The starting design is an antibody Fv modelled against a GIY-YIG nuclease family protein from Nevskiaceae, with loops from both VH and VL resting on a largely basic surface. All structures and binding outcomes described here come from computation, and none has been measured.

Target sequence: MPDSPAPAPWYVYMLECTGDLLYTGVTPDVAQRFEKHRSGRGAAFTRINPPLRVLAALACENRSAALKAEAALKKRRRPAKLAWVRENPWPT

Starting design: VH: EVKLVESGGGLVKPGGSLKLSCAASGFNFSEYALSWVRQTPEKRLEWVATIIDPYNYTYSLDSVKGRFTFFRDNARNTLYLQMSSLRSEDTAMYFCSRYDDITDKSYWGQGTLVTVSS VL: DVLMTQTPLSLPVGLGDQASISCRSSQSLLDDDGDNQLEWYLQKPGQSPKLLIYKNSNRASGVPDRFSGSGSGTDFTLKISRVEAEDLGVYYCFQDVRTRSTFGGGTKLEIK

This is the structural model for those sequences.
């Protein structure tokens, strides 16, 4: 009897962008998503403010959990975002 | 009720030292970033530093780096600012503030006055 | 650092008049969610600053609806539709979307 396959993880992640700006997003593949941002095909924000590096990522059980984590993180002020970055380094 | 109370201000000569305290109550102190903001005699507001728990990680003005040391004492629910090599331009009312609330609320103490004068 | 320039520096008004205060930032205050992370504070005489407006257009709890914020990117306005005596004091704009939170220079609202 095969076990149920584990659901593919989703990540909430944070980028450092030019101008000392932070960008928060969700993805099933952090490295792939970062490269999409670098190529200018990730988001309007990261096209205007090019990404410099991935600061942090946290694995979530599924996309819904990652979207909830993203929403909560986007509401925080910058010091709390940077505390989250320190707690969730990527790659680990 | 969230409450922040600053103390330790006073008159000091240039080059002197002073230690400020911010006593906090009404919230889980260790969960929040805290800031020092100062107001000059000309009523300009300047952010001085933000201190992030649990690592006591600090962002601060370049002009105070090397002169001001910041730390948190979670056992006493108190944020400290140790000032040294004080200059006349450091004269200000120093406020403690908590400002990383999800509800976009802002909490400030009453301030403590630091005067640097010959 | 993001420079925050307020005009006017002093604004004398009559009670019941409309007041308008400008804040211009040297860099865009749009965050990655498309919100303008611009705040307005009021400091009444003898008090600490109190939050009035967050994310440019949202009133903080307990703030009367005669206060409104508008603008986008680098150009922002606080309006008071009918000035009351309790509105007197110094108004500051503020940002912390970028490193080093910065305040505007202040606008003193005072009675003619």
């Amino acid at each position: 009897m095969p076990d149920s396959p584990a659901p593919a993880p989703w990540y909430v992640y944070m980028l450092e962008c030019t101008g000392d700006l932070l960008y928060t997003g969700v993805t099933p593949d952090v490295a792939q998503r970062f490269e999409k941002h670098r190529s200018g095909r990730g988001a309007a924000f990261t096209r205007i403010n090019p990404p410099l590096r991935v600061l942090a990522a946290l694995a979530c059980e599924n996309r819904s959990a990652a979207l909830k984590a993203e929403a909560a993180l986007k509401k925080r002020r910058r010091p709390a975002k940077l505390a989250w970055v320190r707690e969730n380094p990527w790659p680990t | 009720e969230v409450k922040l109370v600053e103390s330790g201000g006073g008159l000091v000569k240039p080059g002197g030292s002073l230690k400020l305290s911010c006593a906090a109550s009404g919230f889980n102190f260790s969960e929040y970033a805290l800031s020092w903001v100062r107001q000059t005699p000309e009523k300009r507001l300047e952010w001085v530093a933000t201190i992030i728990d649990p690592y006591n990680y600090t962002y601060s003005l370049d002009s105070v780096k090397g002169r001001f040391t910041f730390f948190r004492d979670n056992a006493r629910n108190t944020l400290y600012l140790q000032m040294s090599s004080l200059r006349s331009e450091d004269t200000a009312m120093y406020f403690c503030s908590r400002y990383d609330d999800i509800t976009d609320k802002s909490y400030w103490g009453q301030g403590t006055l630091v005067t640097v004068s010959s | 650092d993001v420079l925050m320039t307020q005009t006017p520096l002093s604004l004398p008004v009559g009670l019941g008049d409309q007041a308008s205060i400008s804040c211009r930032s040297s860099q865009s205050l749009l965050d990655d969610d498309g919100d303008n992370q611009l705040e307005w504070y009021l400091q009444k005489p003898g008090q600490s600053p109190k939050l009035l407006i967050y994310k440019n257009s949202n009133r903080a709890s307990g703030v009367p609806d005669r206060f409104s914020g508008s603008g986008s990117g680098t150009d922002f306005t606080l309006k008071i539709s009918r000035v009351e005596a309790e509105d007197l004091g110094v108004y500051y704009c503020f940002q912390d979307v970028r490193t080093r939170s910065t305040f505007g220079g202040g606008t003193k609202l005072e009675i003619k």

Numbering runs sequentially along each chain, without an antibody numbering scheme. Binder residues carry a VH or VL label, and unlabelled residues belong to the target.

CDR-H1 and CDR-H2 lie along the target helix bearing P79, L82, A83 and R86. CDR-H3 meets the loop residues R76 and R77, and VL E39 and VL D96 form salt bridges with R77. CDR-L1 reaches Y23, T24, F45 and K74, while CDR-L3 covers G19 through L21. Each step is compared with the baseline, the best design up to that point.

Step 1 is VL T99S, in CDR-L3, where the threonine packs against D20 and hydrogen-bonds to R78. The substitution is expected to enhance affinity greatly, and it enters the baseline. Serine keeps the D20 contact but loses the hydrogen bond, and VH Y55 leaves E87. These losses do not explain the gain, though shedding a methyl group may let the loop settle more comfortably.

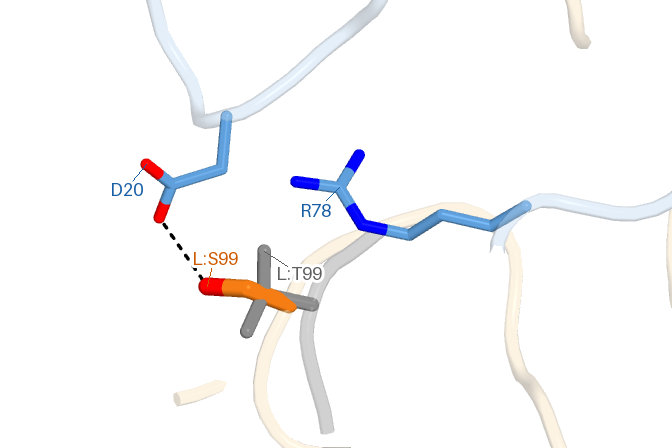
VL T99S with target D20 and R78; in close-ups the old side chain is gray, the new one orange and target residues blue. Only one of the repeated predictions is pictured each time, with dashes for its possible hydrogen bonds; the text follows the consensus of the predictions, so the two can differ.

Step 2 combines VH Y57D and VL S99D. The tyrosine lies against R86 and the serine against D20. The pair is predicted to be strongly deleterious and is dropped. No reliable binding mode emerges. Removing the ring from R86 could be costly, as could placing a carboxylate beside D20.

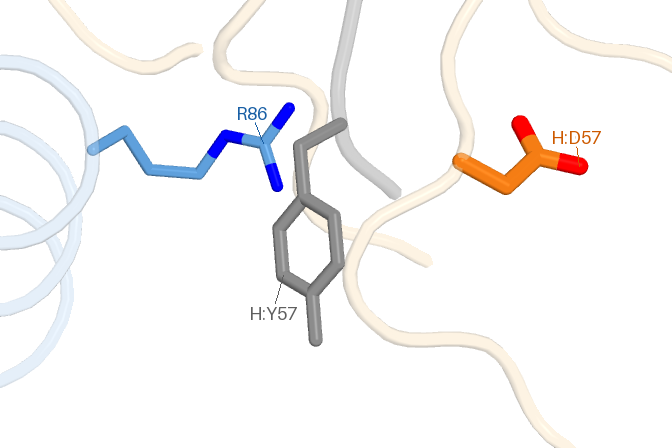
VH Y57D near target R86, with the variant laid onto the earlier design's pose.

Step 3 pairs VH D101S with VL K55P. In the baseline, the CDR-H3 aspartate forms a salt bridge with R76 and hydrogen-bonds to the R77 backbone, while the CDR-L2 lysine has no steady partner. Expected affinity falls sharply, so neither is kept. The complex cannot be modelled with confidence. Serine gives up the charge that complements R76, and proline may distort CDR-L2.

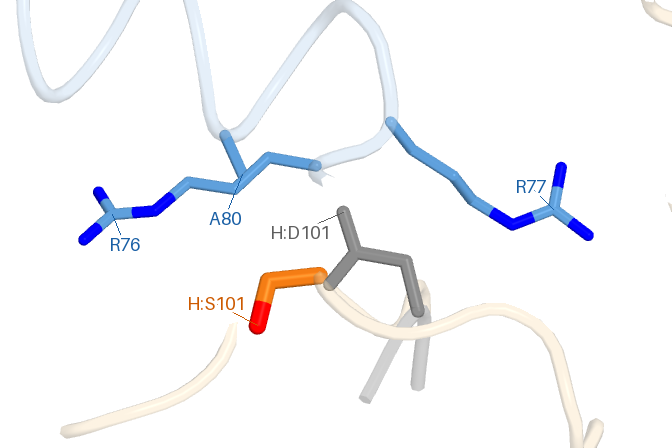
VH D101S with target R76, R77 and A80.

Step 4 tests VL D32S/S99Y. VL D32 packs on Y23 and F45, hydrogen-bonds to the T24 backbone and pairs with K74, and VL S99 touches D20. This variant is expected to reduce affinity greatly and is discarded. Its placement on the target is uncertain. It may suffer from losing a well-connected aspartate, from crowding a ring into a serine's space, or both.

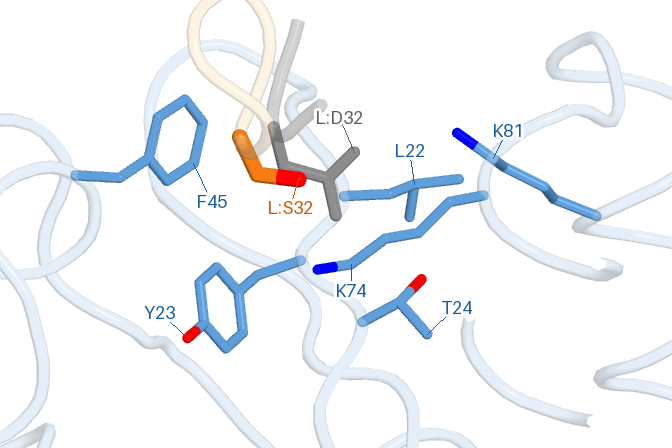
VL D32S with target L22, Y23, T24, F45, K74 and K81.

Step 5 makes VH Y55F/Y59A in CDR-H2. VH Y55 has no lasting contact at this stage, whereas VH Y59 packs on L82. The prediction is deleterious, and the baseline stands. Phenylalanine reaches E87, but alanine falls short of L82. Uncovering that leucine plausibly costs more than the new contact repays.

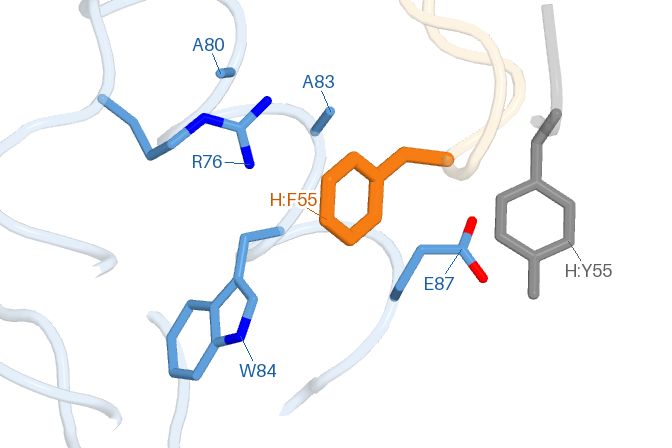
VH Y55F with target R76, A80, A83, W84 and E87, with the old binder laid onto the new pose.

Step 6 is VL R98W, replacing a CDR-L3 arginine that hydrogen-bonds to the G19 backbone and lies along L21. A large reduction in affinity is expected, and the arginine stays. The tryptophan variant finds no dependable pose. A rigid indole probably cannot imitate a flexible chain that packs along its length and donates hydrogen bonds at its tip.

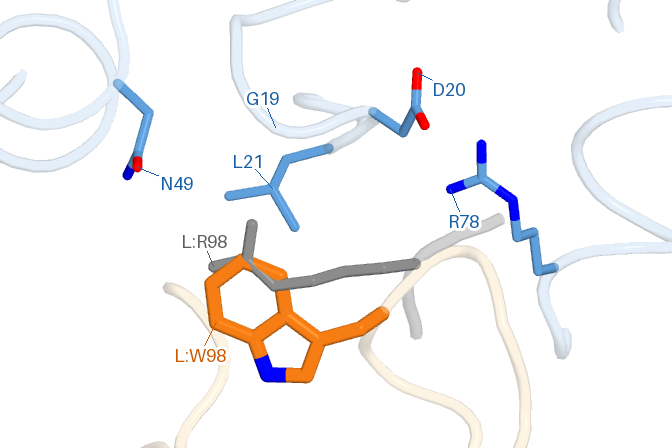
VL R98W with target G19, D20, L21, N49 and R78.

Step 7 joins VH S106A and VL S101E, at CDR-H3 and CDR-L3 serines that make no steady contact with the target. Together they are predicted to be beneficial, and both are carried forward. The alanine stays clear of the target and the glutamate only grazes P79. Elsewhere, VH P54 gains contact with E87 and VH Y99 hydrogen-bonds to R77. The benefit may come from loop positioning or from added negative charge near a basic surface.

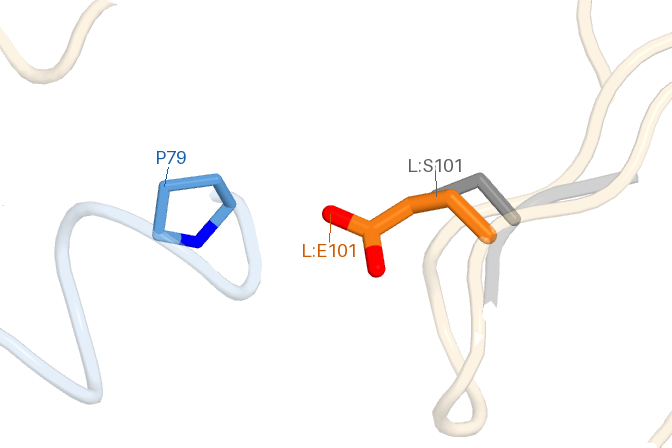
VL S101E with target P79.

Step 8 introduces VH A33P and VL D35K. The CDR-H1 alanine only brushes P79, and the CDR-L1 aspartate has no regular partner. The pair is expected to enhance affinity and joins the baseline. Proline packs against P79, while the lysine makes no steady contact. VL D32 trades its K74 salt bridge for packing there and adds a hydrogen bond to T24. A snug fit between the two proline rings is an attractive explanation, although the lysine may contribute indirectly.

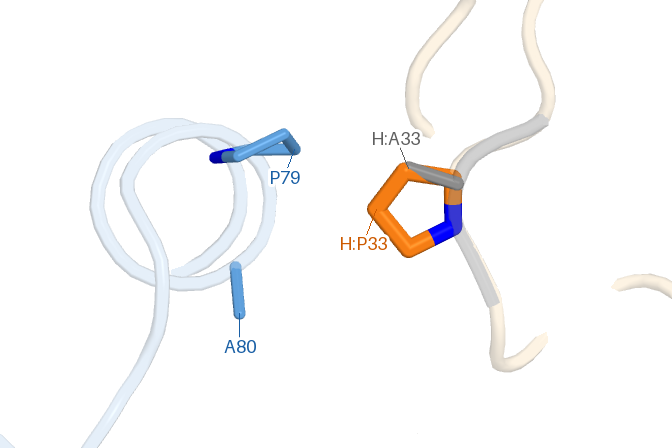
VH A33P with target P79 and A80.

Step 9 tries VH P33Y/D101P. The proline sits on P79, and the aspartate engages R76 and R77 through packing, a salt bridge and a backbone hydrogen bond. The result is predicted to be strongly deleterious and is set aside. Tyrosine packs on A80 instead of P79, the new proline merely skims K75 and A80, and VH I102 loses R76. Proline cannot replace the aspartate's polar bonds, and tyrosine may be too large for its site.

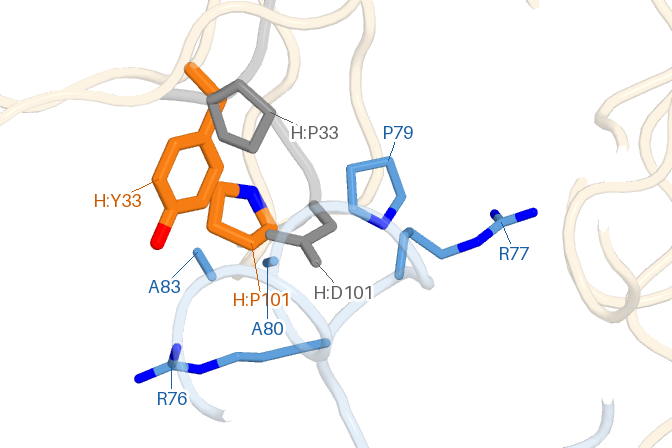
VH D101P/P33Y with target R76, R77, P79, A80 and A83.

Step 10 is VH T50S/D53Y, in CDR-H2. The threonine packs on P79, while the aspartate has no steady contact. Affinity is expected to decline, so the baseline is unchanged. Serine no longer reaches P79, and tyrosine makes only glancing contact with A83 and E87. The threonine's methyl group may be a useful part of the nonpolar surface around P79.

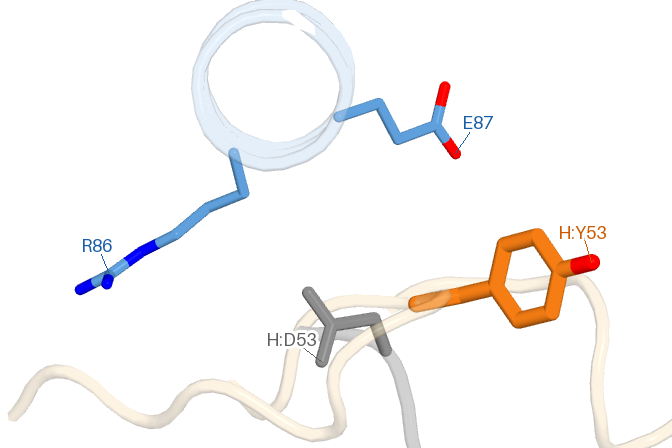
VH D53Y with target R86 and E87.

Step 11 applies VL D96S/R98F to CDR-L3. The aspartate forms a salt bridge with R77, and the arginine holds G19 and L21. This combination is predicted to be deleterious and is not adopted. Serine packs on R77 and makes a backbone-to-backbone hydrogen bond with R78, while phenylalanine rests on D20 and L21. VL D31 gains a salt bridge with K81, but the G19 hydrogen bond disappears and CDR-H3 loses contacts with R76 and R77. Given step 6, the lost arginine is a likely culprit, though it is not isolated here.

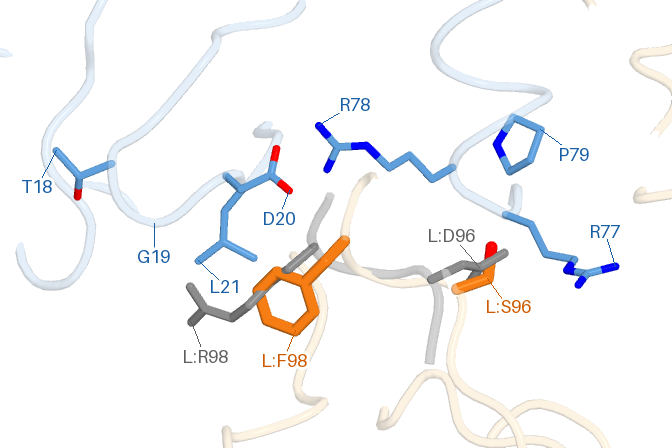
VL R98F/D96S with target T18, G19, D20, L21, R77, R78 and P79.

Step 12 combines VH I52R and VL L30P. The isoleucine nestles against P79, L82 and A83, and the CDR-L1 leucine lightly touches L21 and F45. The pair is expected to reduce affinity severely and is dropped. No convincing complex forms in the model. Arginine would bring charge into a nonpolar patch, and proline could bend the loop that presents VL D32.

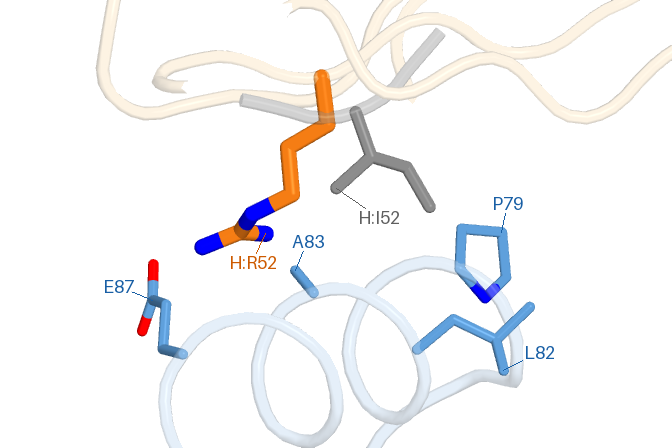
VH I52R with target P79, L82, A83 and E87, with the variant laid onto the earlier design's pose.

Step 13 makes VH D53G/Y57W. The aspartate has no steady partner, and the tyrosine lies against R86. The change is predicted to be neutral and is not retained. Glycine makes no contact either, and tryptophan takes over the packing on R86. Either aromatic ring appears able to support the arginine.

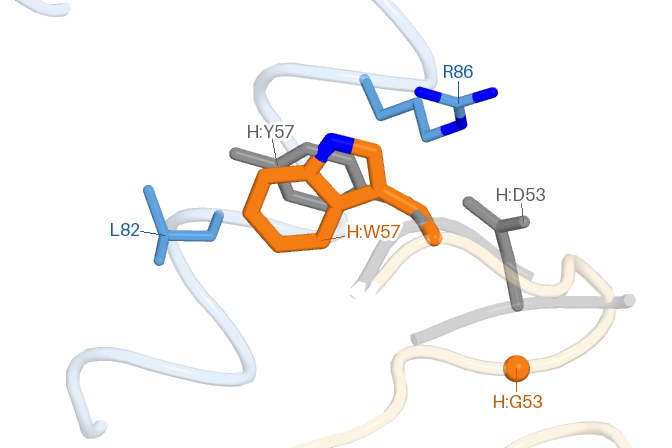
VH Y57W/D53G with target L82 and R86.

Step 14 is VH Y55Q, at a tyrosine that now just grazes R86. Expected affinity is essentially unchanged, and so the baseline holds. Glutamine hydrogen-bonds to R86, which VH P54 also touches. A hydrogen bond at the interface edge may gain little because water can serve the same partners.

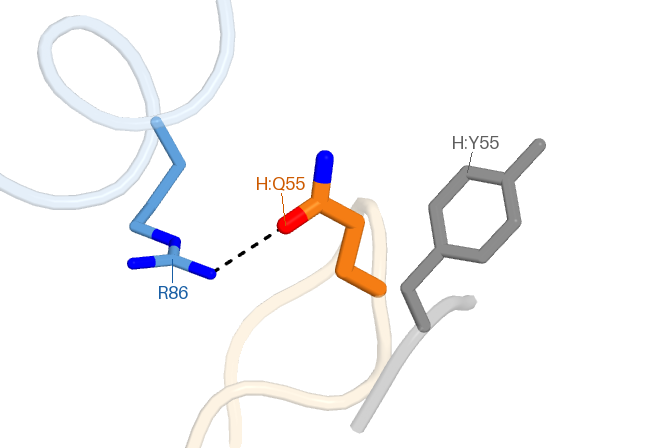
VH Y55Q with target R86.

Step 15 tests VL R98W on the current baseline, where the arginine still bonds to the G19 backbone and packs on L21. The substitution is predicted to be strongly deleterious and is rejected. This time tryptophan can be placed, packing on G19 and L21, but the hydrogen bond is gone and VL D32 loses its packing on K74. Nonpolar contact alone seems a poor replacement for the arginine.

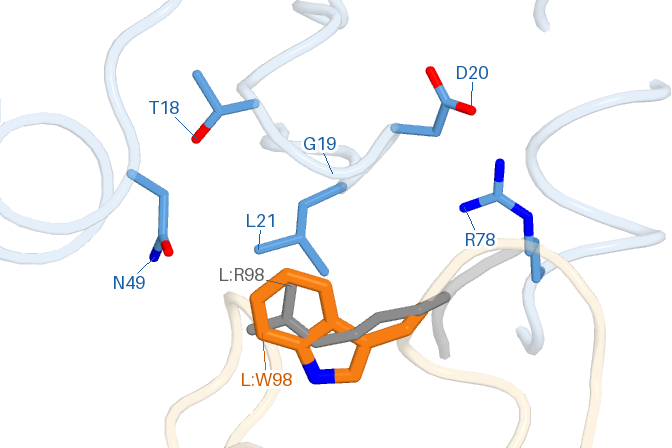
VL R98W with target T18, G19, D20, L21, N49 and R78.

Step 16 is VL K55V, replacing a lysine that now lightly touches K75. It is expected to reduce affinity markedly, and the lysine remains. Valine makes no steady contact, VH I102 leaves R76, and VL D32 exchanges a T24 hydrogen bond and its K74 packing for a K74 salt bridge. So faint an original contact hardly explains the loss. The lysine may help position neighbouring loops, which would also fit step 3.

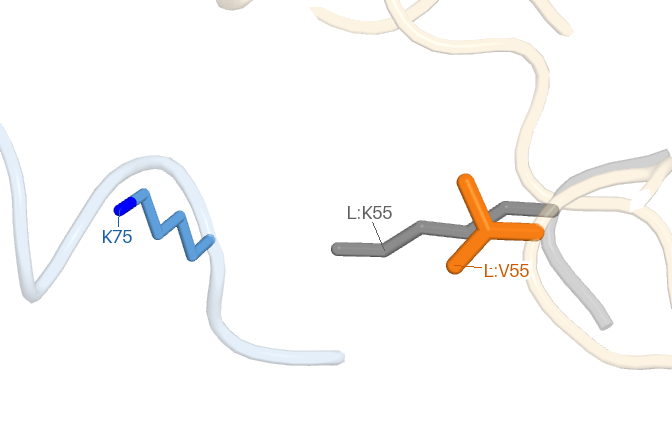
VL K55V with target K75.

Step 17 tries VH Y99W in CDR-H3, where tyrosine both packs on R77 and hydrogen-bonds to it. The prediction is neutral, and tyrosine is kept. Tryptophan preserves the packing without the hydrogen bond, VL D96 adds packing on R77, and the VH D101 salt bridge and VH I102 contact with R76 lapse. An aromatic face against R77 may matter more than the hydroxyl.

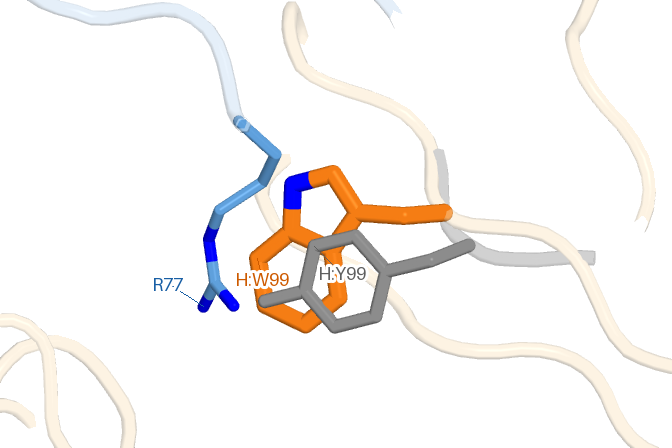
VH Y99W with target R77.

Step 18 pairs VH Y55Q with VL D96V. The tyrosine grazes R86, and the aspartate forms a salt bridge with R77. The combination is predicted to be beneficial, and both enter the baseline. Glutamine only brushes R86, while valine packs on R77 and P79 and VL V97 gains L21. VH D101 loses its R76 salt bridge and R77 packing, and VH I102 leaves R76. Because VH Y55Q alone is neutral, valine is the likelier source of the gain. It appears to add nonpolar contact with P79 that neither aspartate nor serine provides, while VL E39 still balances the charge of R77.

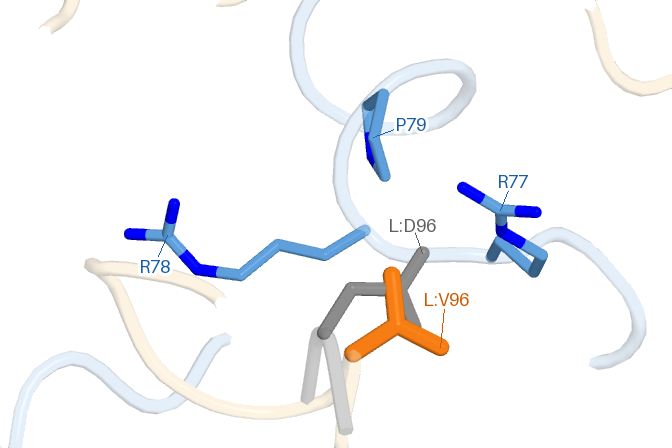
VL D96V with target R77, R78 and P79.

The best design overall carries VH A33P/Y55Q/S106A and VL D35K/D96V/T99S/S101E. Its interface is modelled with confidence, and it is expected to bind far more strongly than the starting design.

Final design: VH: EVKLVESGGGLVKPGGSLKLSCAASGFNFSEYPLSWVRQTPEKRLEWVATIIDPQNYTYSLDSVKGRFTFFRDNARNTLYLQMSSLRSEDTAMYFCSRYDDITDKAYWGQGTLVTVSS VL: DVLMTQTPLSLPVGLGDQASISCRSSQSLLDDDGKNQLEWYLQKPGQSPKLLIYKNSNRASGVPDRFSGSGSGTDFTLKISRVEAEDLGVYYCFQVVRSRETFGGGTKLEIK

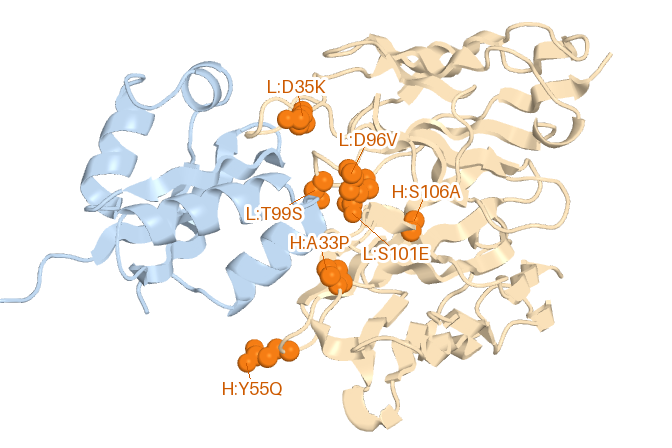
The whole final complex, with the target pale blue, the binder pale orange and side chains that differ from the start as orange spheres.

For this target, the predictions favor compact, largely nonpolar side chains around P79, L82 and A83, supplied by VH P33, VH T50, VH I52 and VL V96. They favor aromatic rings at VH 59 against L82, VH 57 against R86 and VH 99 against R77, with tryptophan tolerated at the latter two. Acidic residues accompany this packing: VL E39 pairs with R77, VH D101 bonds to the R77 backbone, and VL D32 bonds to T24 and pairs with K81. Their individual worth is less certain, since none is changed alone.

The clearest single-position preferences are a small serine at VL 99 beside D20, arginine at VL 98 to reach G19 and L21, and lysine at VL 55, which in the final model bonds to the K75 backbone. The predictions argue against aromatic rings at VL 98 and valine at VL 55. On the weaker evidence of paired substitutions, they also disfavor charge at VH 52, bulk at VH 33, bulk or negative charge at VL 99, and trimming the side chains that cover P79 and L82.